Substitutions in a helical minibinder modelled against the ribosomal silencing factor RsfS

The target was RsfS from Coriobacteriia, with the sequence: MAVTSLELAKTAAIAADQKKAEDILVLDLTGLSDVCDYFVICTGGNARLADAIVDEVREKVTANCGVRPISTEGRDGLNWILIDYGSVVVHVFQPEVRSYYRLERLWADAPRIELDIEGAMTSEIPCADLPEDALAPAFELSEDDLVDNLPESVDPTE

The starting design was a 65-residue minibinder: SEEDEELVAALSEEDRETLRKAAEGLSVFINFLERKGASEEEIEEVIEEGLERMREWMKKVLRAQ

Computed backbone of the complex, before any changes:
Amino acid sequence: MAVTSLELAKTAAIAADQKKAEDILVLDLTGLSDVCDYFVICTGGNARLADAIVDEVREKVTANCGVRPISTEGRDGLNWILIDYGSVVVHVFQPEVRSYYRLERLWADAPRIELDIEGAMTSEIPCADLPEDALAPAFELSEDDLVDNLPESVDPTE
Amino acid sequence: SEEDEELVAALSEEDRETLRKAAEGLSVFINFLERKGASEEEIEEVIEEGLERMREWMKKVLRAQ
Repeated sequence: MAVTSLELAKTAAIAADQKKAEDILVLDLTGLSDVCDYFVICTGGNARLADAIVDEVREKVTANCGVRPISTEGRDGLNWILIDYGSVVVHVFQPEVRSYYRLERLWADAPRIELDIEGAMTSEIPCADLPEDALAPAFELSEDDLVDNLPESVDPTE
Repeated sequence: SEEDEELVAALSEEDRETLRKAAEGLSVFINFLERKGASEEEIEEVIEEGLERMREWMKKVLRAQ
């Protein structure tokens, strides 16, 4: 019954690995964030695999830790799914979205928990902004104006 | 900005849909942070990083056209 947050995070990572998740990472946020203690971050190669990873994580955390999620978010889109266990949050990304946000960079100073699994992240996710055929960036951007054509973002009036 | 509007306007409809889906993902994460009681500063940092990533992606896609 008294499973630690670290044990829960490792159970989730192992479950993800069993469903062939890639680039699996556990961030230790204790002392760095009041939101939770650990992030588990992984990649599912397509929407069906990402959904299967979510199901396996939930099944194994229930079976081994006796814990069910407070919420599961993002399943409609299946490109970034968030499973909230309170002190542990599991992120399942599709590959482009994983490299696009690079969520682990927001907590680059957080310790990474060693994982003895095949899918463990061994190198940084490459930034996909270096195509050899596109050499000349033409733009400057303002952070406040990016969202004008995005229905999902909050956009203050000009 | 006018520059951001120009970037979005230059995207194909397929790329605009990709951007819309990325914005949906960011919104889900921001809503999660709000429910968990994240500070306004923490939420603002996430928004700024997410917008920067969207901007970088748009520049990459447009260079490849």

The site considered here spanned several elements of the target. Its strands contributed F39, E73, W80, L82, D84, V89 and H91; a neighbouring stretch of helix and loop ran from E96 to W107; and another loop carried S33, D34 and V35. All structures and changes in binding came from computation, not experiment. Substitutions refer to the binder, and each mutant was made from, and compared with, the best design up to that point, called the working design.

The first mutant, L19V, shortened a hydrophobic side chain in helix 2. The starting design could not be placed reliably on the target, so L19 had no assignable partner. Predicted affinity was essentially unchanged, and the mutant's position was equally uncertain.

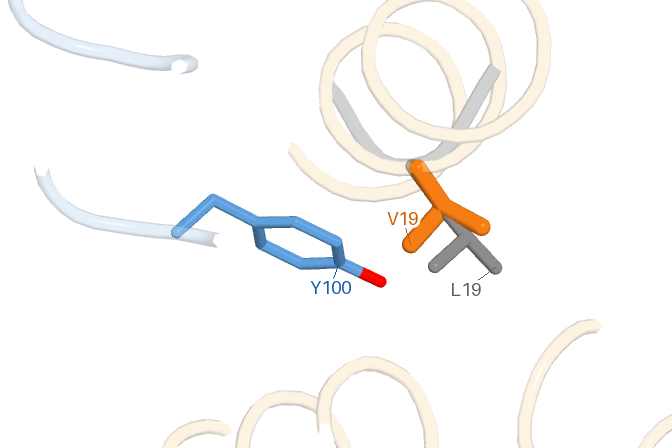
L19V near target Y100, with the old side chain in gray, the new one in orange and target residues in blue. The close-ups each come from a single predicted structure, whose polar contacts are dashed; a bond that most other predictions lack is treated as absent in the text.

S27K replaced a small polar residue of helix 2, also without known contacts, with a long, positively charged one. It was predicted to be harmless, but the added charge did not establish a binding mode.

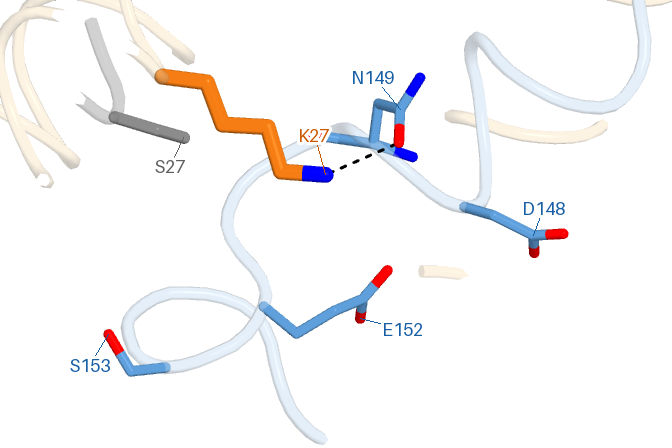
S27K with target D148, N149, E152 and S153.

L19V/K60R combined the valine with a charge-preserving exchange in helix 3, where K60 had no defined partner. The pair gave neither a predicted gain nor a loss, and the complex remained unresolved.

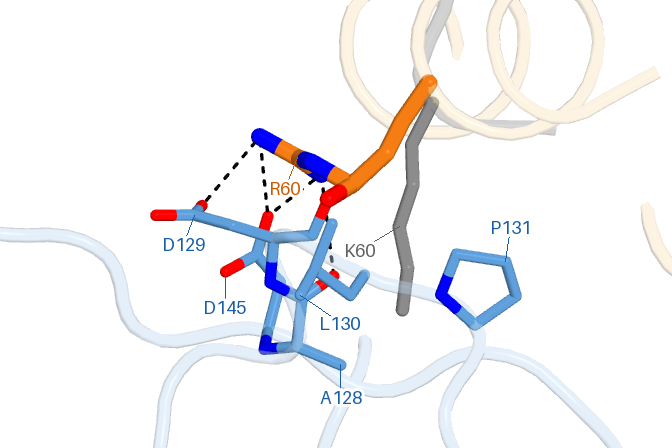
K60R with target D129, L130, P131 and D145.

E45R reversed a charge in helix 3, at another position of unknown surroundings. The reversal was predicted to be tolerated, again without a dependable model of the interface.

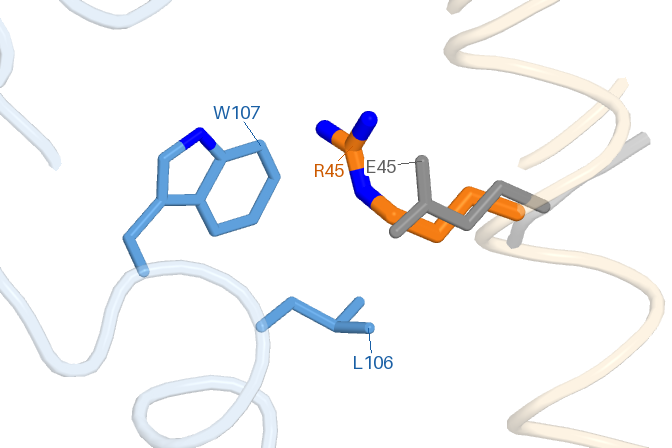
E45R with target L106 and W107.

V46F/R53Y introduced aromatic rings at two helix 3 positions whose contacts were likewise undefined. Predicted binding stayed about level. The extra aromatic surface did not settle the binder on any site.

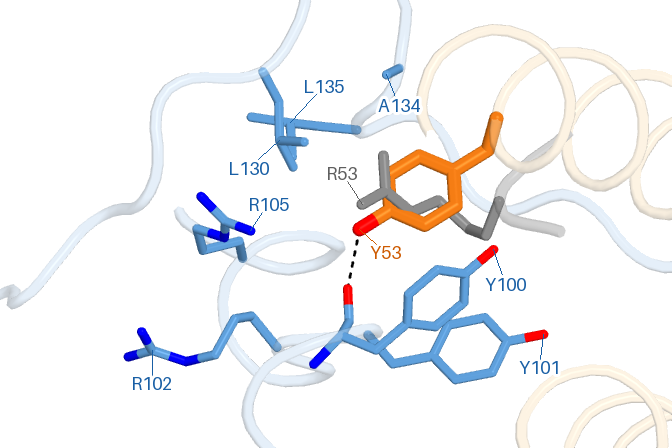
R53Y with target Y100, Y101, R102 and R105.

E3N/F29Q removed a charge from helix 1 and an aromatic ring from helix 2, neither with an assigned partner. This mutant was predicted to bind more weakly. Losing a large hydrophobic side chain was a plausible cause, but there was no trustworthy complex to inspect, and the substitutions were not tested separately.

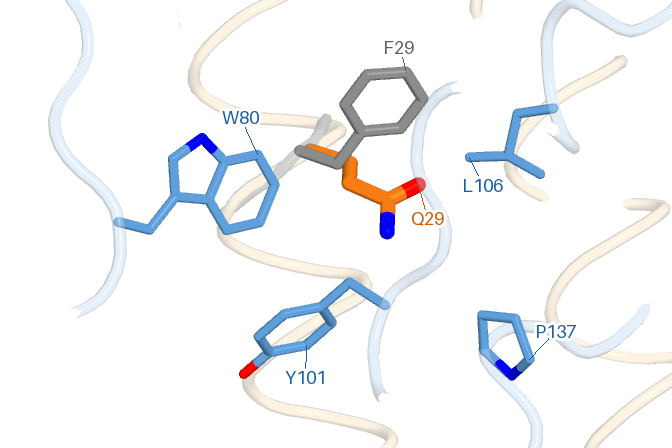
F29Q with target W80, Y101, L106 and P137.

A22G deleted a methyl group from helix 2 of the still unplaced binder. Predicted affinity was higher, and the mutant became the working design. The binder now adopted a credible position, with the backbone of G22 hydrogen bonded to target Y101. Glycine usually destabilizes a helix, but here the absence of a side chain may have allowed a closer approach to the target's tyrosines.

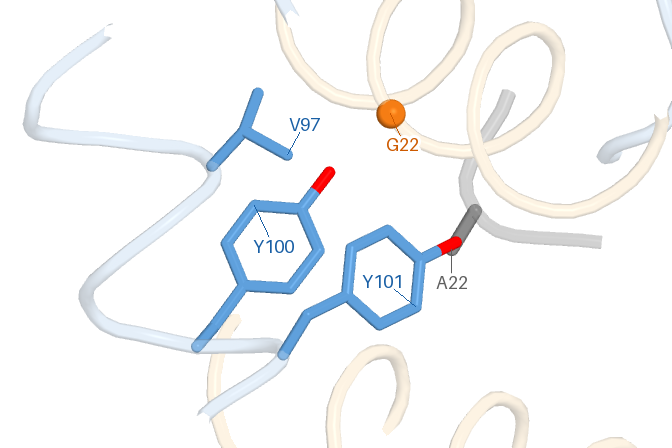
A22G with target V97, Y100 and Y101.

T18V/M54P altered a helix 2 threonine that rested against target E96 and a helix 3 methionine that lay on target Y101. The result was a predicted gain, and both substitutions were carried forward. V18 stayed against E96, while P54 met Y100 instead of Y101. As the binder shifted, its L19 also reached Y100, its R53 came near the like-charged target R102, and the G22 hydrogen bond disappeared. Better hydrophobic enclosure of Y100 may have outweighed these costs and the strain of a proline within a helix, although neither substitution could be credited alone.

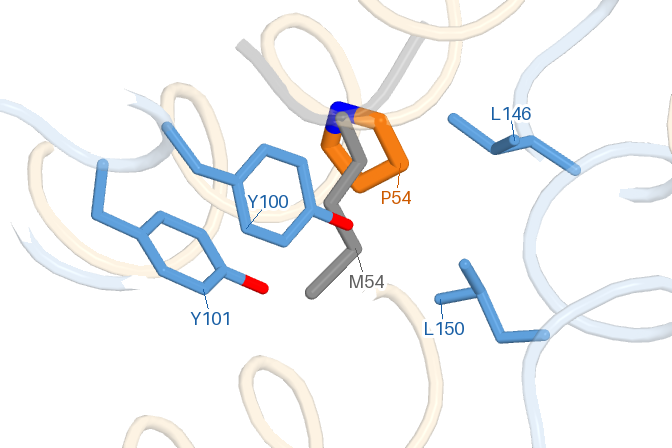
M54P with target Y100, Y101, L146 and L150.

E42L replaced a helix 3 glutamate that hydrogen bonded to target S33 and touched W107, but also sat near the negative charge of D34. It was predicted to be harmless, without advantage, and was not retained. L42 kept only the W107 contact. In the shifted complex, binder R53 packed against Y100, while L19 left Y100 and E49 left target L106. Relief of repulsion may have roughly offset the lost hydrogen bond and packing.

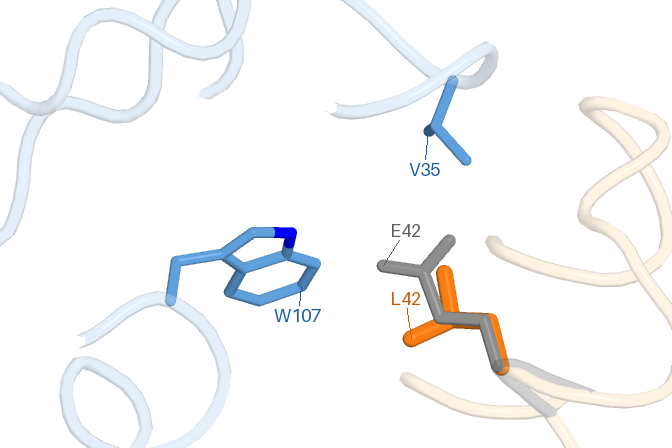
E42L with target V35 and W107.

V28A/R53L changed a helix 2 valine that contacted target E73 and a helix 3 arginine with mixed interactions: R53 bonded to the backbone of target Y100 and lay against Y101, yet was close to the positive R102 and R105. The pair was predicted to be damaging. A28 scarcely reached E73, and L53 retained only the Y101 packing. The binder moved, regaining the G22 bond and linking its R35 to target S71, but its E42 left W107. Removing the repulsion apparently did not repay the lost packing and backbone bond at the substituted positions, though the responsibility could not be divided.

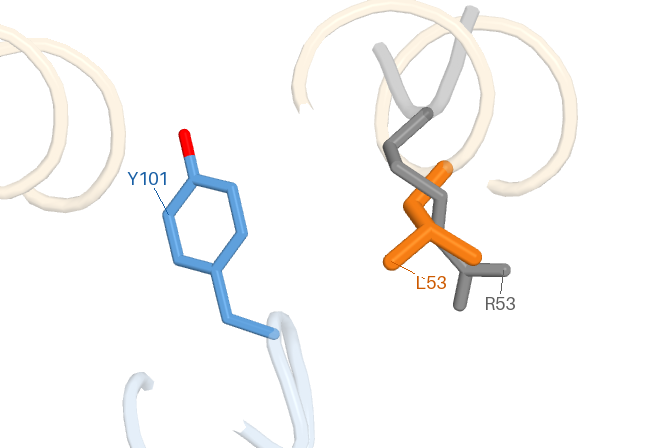
R53L with target Y101.

A38I/E42L enlarged a loop alanine that only grazed target V35, and again replaced the glutamate beside target S33, D34 and W107. Predicted affinity was lower. I38 packed against V35, but L42 had no persistent partner. The displaced binder recovered the G22 bond and brought V28 onto target L82 and F29 onto L106, while V18, E49 and R53 lost their packing against E96, L106 and Y101, respectively. Since E42L alone had been neutral, the isoleucine, by itself or with the leucine, probably levered the binder into a poorer fit.

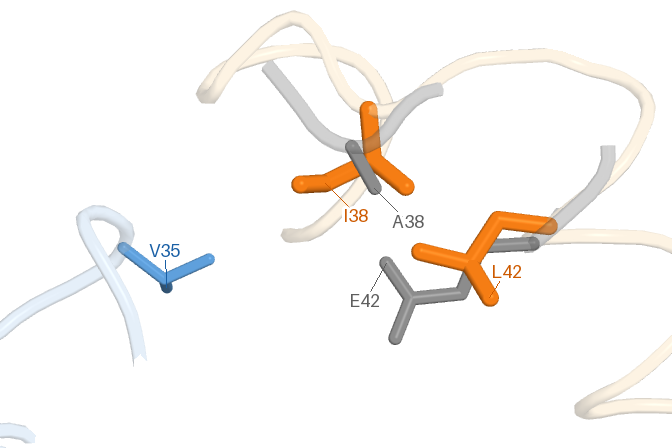
A38I/E42L with target V35.

F29K/K60H involved two very different positions. F29, in helix 2, sat among target F39, W80, L82, H91, L103 and W107, whereas K60 had no lasting contact. A large predicted loss followed, and the binder could no longer be placed reliably. The likeliest explanation was the introduction of a charge into a largely hydrophobic pocket, consistent with the earlier result for E3N/F29Q, although neither mutant isolated position 29.

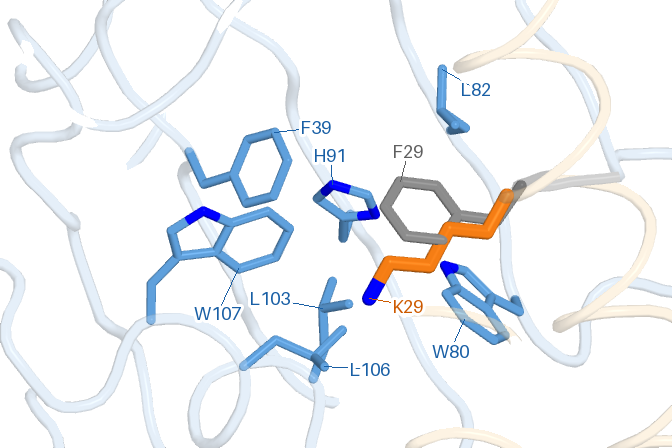
F29K with target F39, W80, L82, H91, L103 and W107.

G25M/E42Y put bulky side chains in place of a helix 2 glycine that just brushed target W80 and the glutamate bonded to target S33. The mutant was predicted to bind more weakly, and it lacked a well-defined complex. Methionine may have crowded W80, or tyrosine may have fitted poorly beside the S33 loop; the two possibilities could not be distinguished.

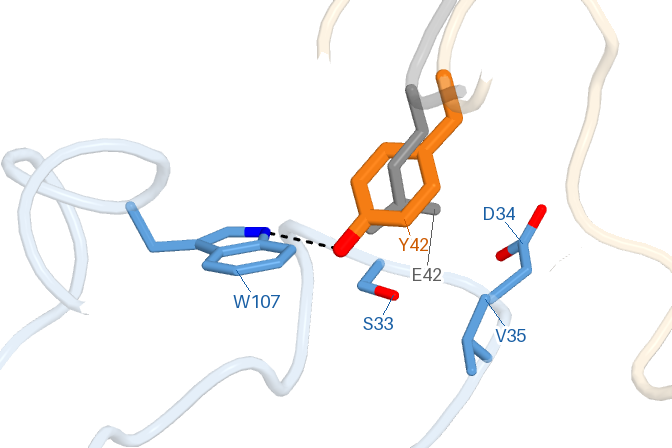
E42Y with target S33, D34, V35 and W107.

R53Q/K60R exchanged the arginine that contacted target Y100 and Y101, near R102 and R105, for a neutral amide, and the unengaged lysine for arginine. Predicted affinity was much higher, and this became the working design. Q53 packed against Y101, R102 and R105 and hydrogen bonded to the R102 backbone, while R60 bonded to the backbone of target S99. The binder repositioned, and its F29 left W107, but its A23 backbone bonded to Y100, L26 packed against W80, and E49 formed a salt bridge with R105. Glutamine plausibly removed the repulsion while preserving hydrogen bonding, which leucine could not do. K60R had shown no benefit alongside L19V, but that binder had no defined interface, so the credit remained shared.

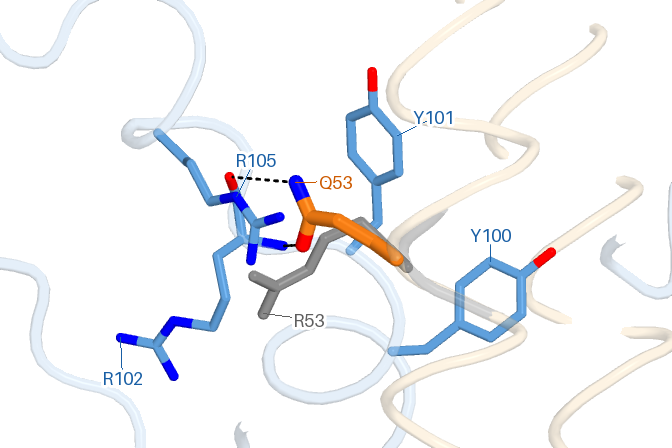
R53Q with target Y100, Y101, R102 and R105.

E45R was then made in this background, where E45 only skimmed target L106. Predicted binding was about the same, and the substitution was not kept. Despite some movement of the binder, R45 made only glancing contacts with target L32, L106 and W107, suggesting a peripheral position indifferent to charge.

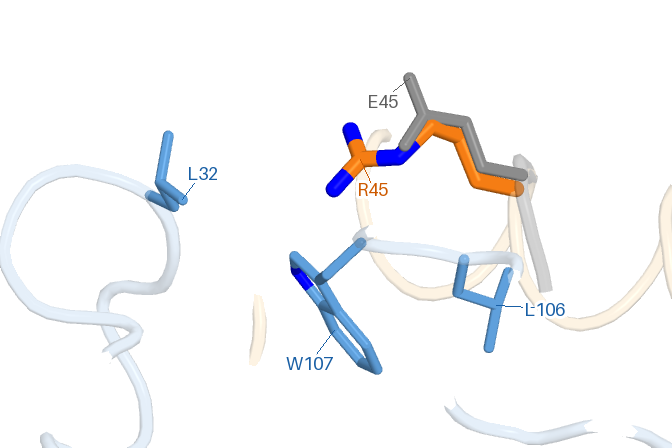
E45R with target L32, L106 and W107.

L26A truncated a helix 2 leucine that packed against target W80 and Y101. It was predicted to be severely harmful. A26 hardly touched W80, the binder shifted, and the bond from its A23 backbone to Y100 was lost. As a single substitution, this was direct evidence for the importance of L26, which probably filled the space between the two aromatic rings and steadied the helix against the target.

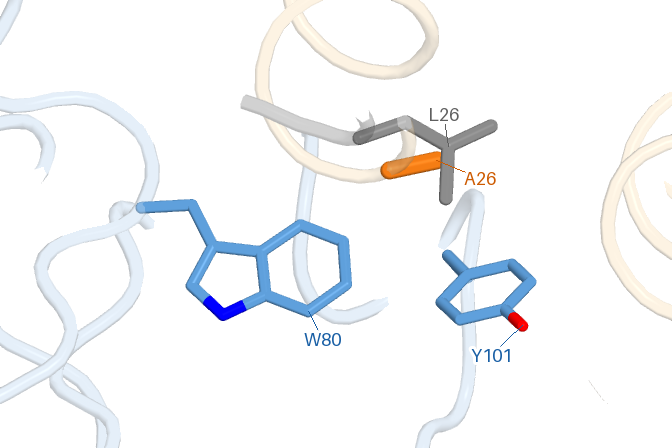
L26A with target W80 and Y101.

K36A/A38P changed a lysine at the end of helix 2, which packed against target V35 and formed a salt bridge with D84, and the loop alanine lightly touching target D34 and V35. Predicted affinity fell sharply, and no reliable placement remained. Alanine could not supply the salt bridge, and proline may have distorted the loop; either or both could have been responsible.

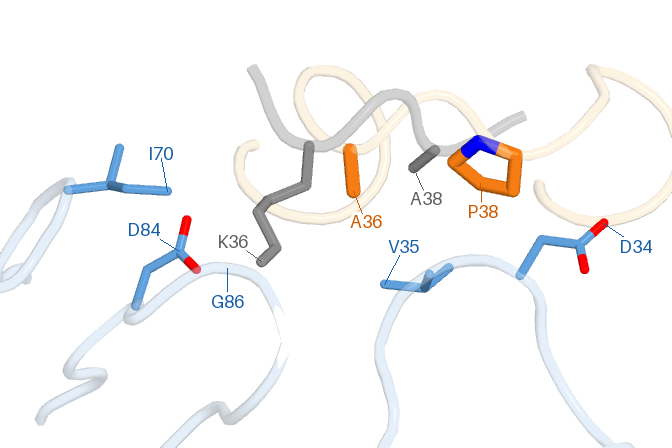
K36A/A38P with target D34, V35, I70, D84 and G86.

The best design overall was therefore T18V/A22G/R53Q/M54P/K60R, which was predicted to bind far more tightly than the starting design, through a confidently modelled interface. Its sequence was: SEEDEELVAALSEEDREVLRKGAEGLSVFINFLERKGASEEEIEEVIEEGLEQPREWMKRVLRAQ

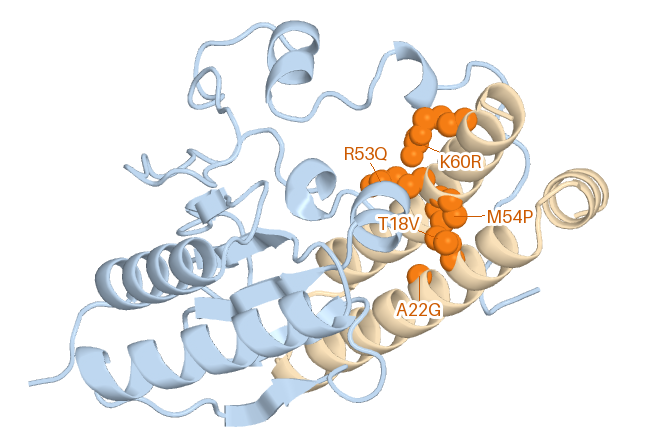
The final complex, with the target in pale blue, the binder in pale orange and side chains differing from the start as orange spheres.

Taken together, the predictions favored large hydrophobic side chains on helix 2 facing the target's strands: L26 against W80 and Y101, F29 among F39, W80, H91 and L103, and the untested F32 over L82, D84 and V89. Around target Y100 they favored a close, nonpolar fit, with glycine at binder position 22 and packing from L19, P54 and W57. Beside target R102 and R105, the preferred arrangement was a neutral hydrogen-bonding residue, Q53, flanked by the acidic E49 and E56. Basic binder residues secured the edges, with R35 pairing with target E73, K36 with D84, and R60 bonding to the S99 backbone. Position 45 tolerated either charge, and position 42 accepted leucine without benefit.

The clearest change to avoid was truncation of L26. On the less certain evidence of double mutants, the predictions also disfavored polar or charged residues at binder position 29, loss of K36 or of packing at position 28, and bulky or rigid residues at positions 25 and 38, where glycine and alanine sat close to the target.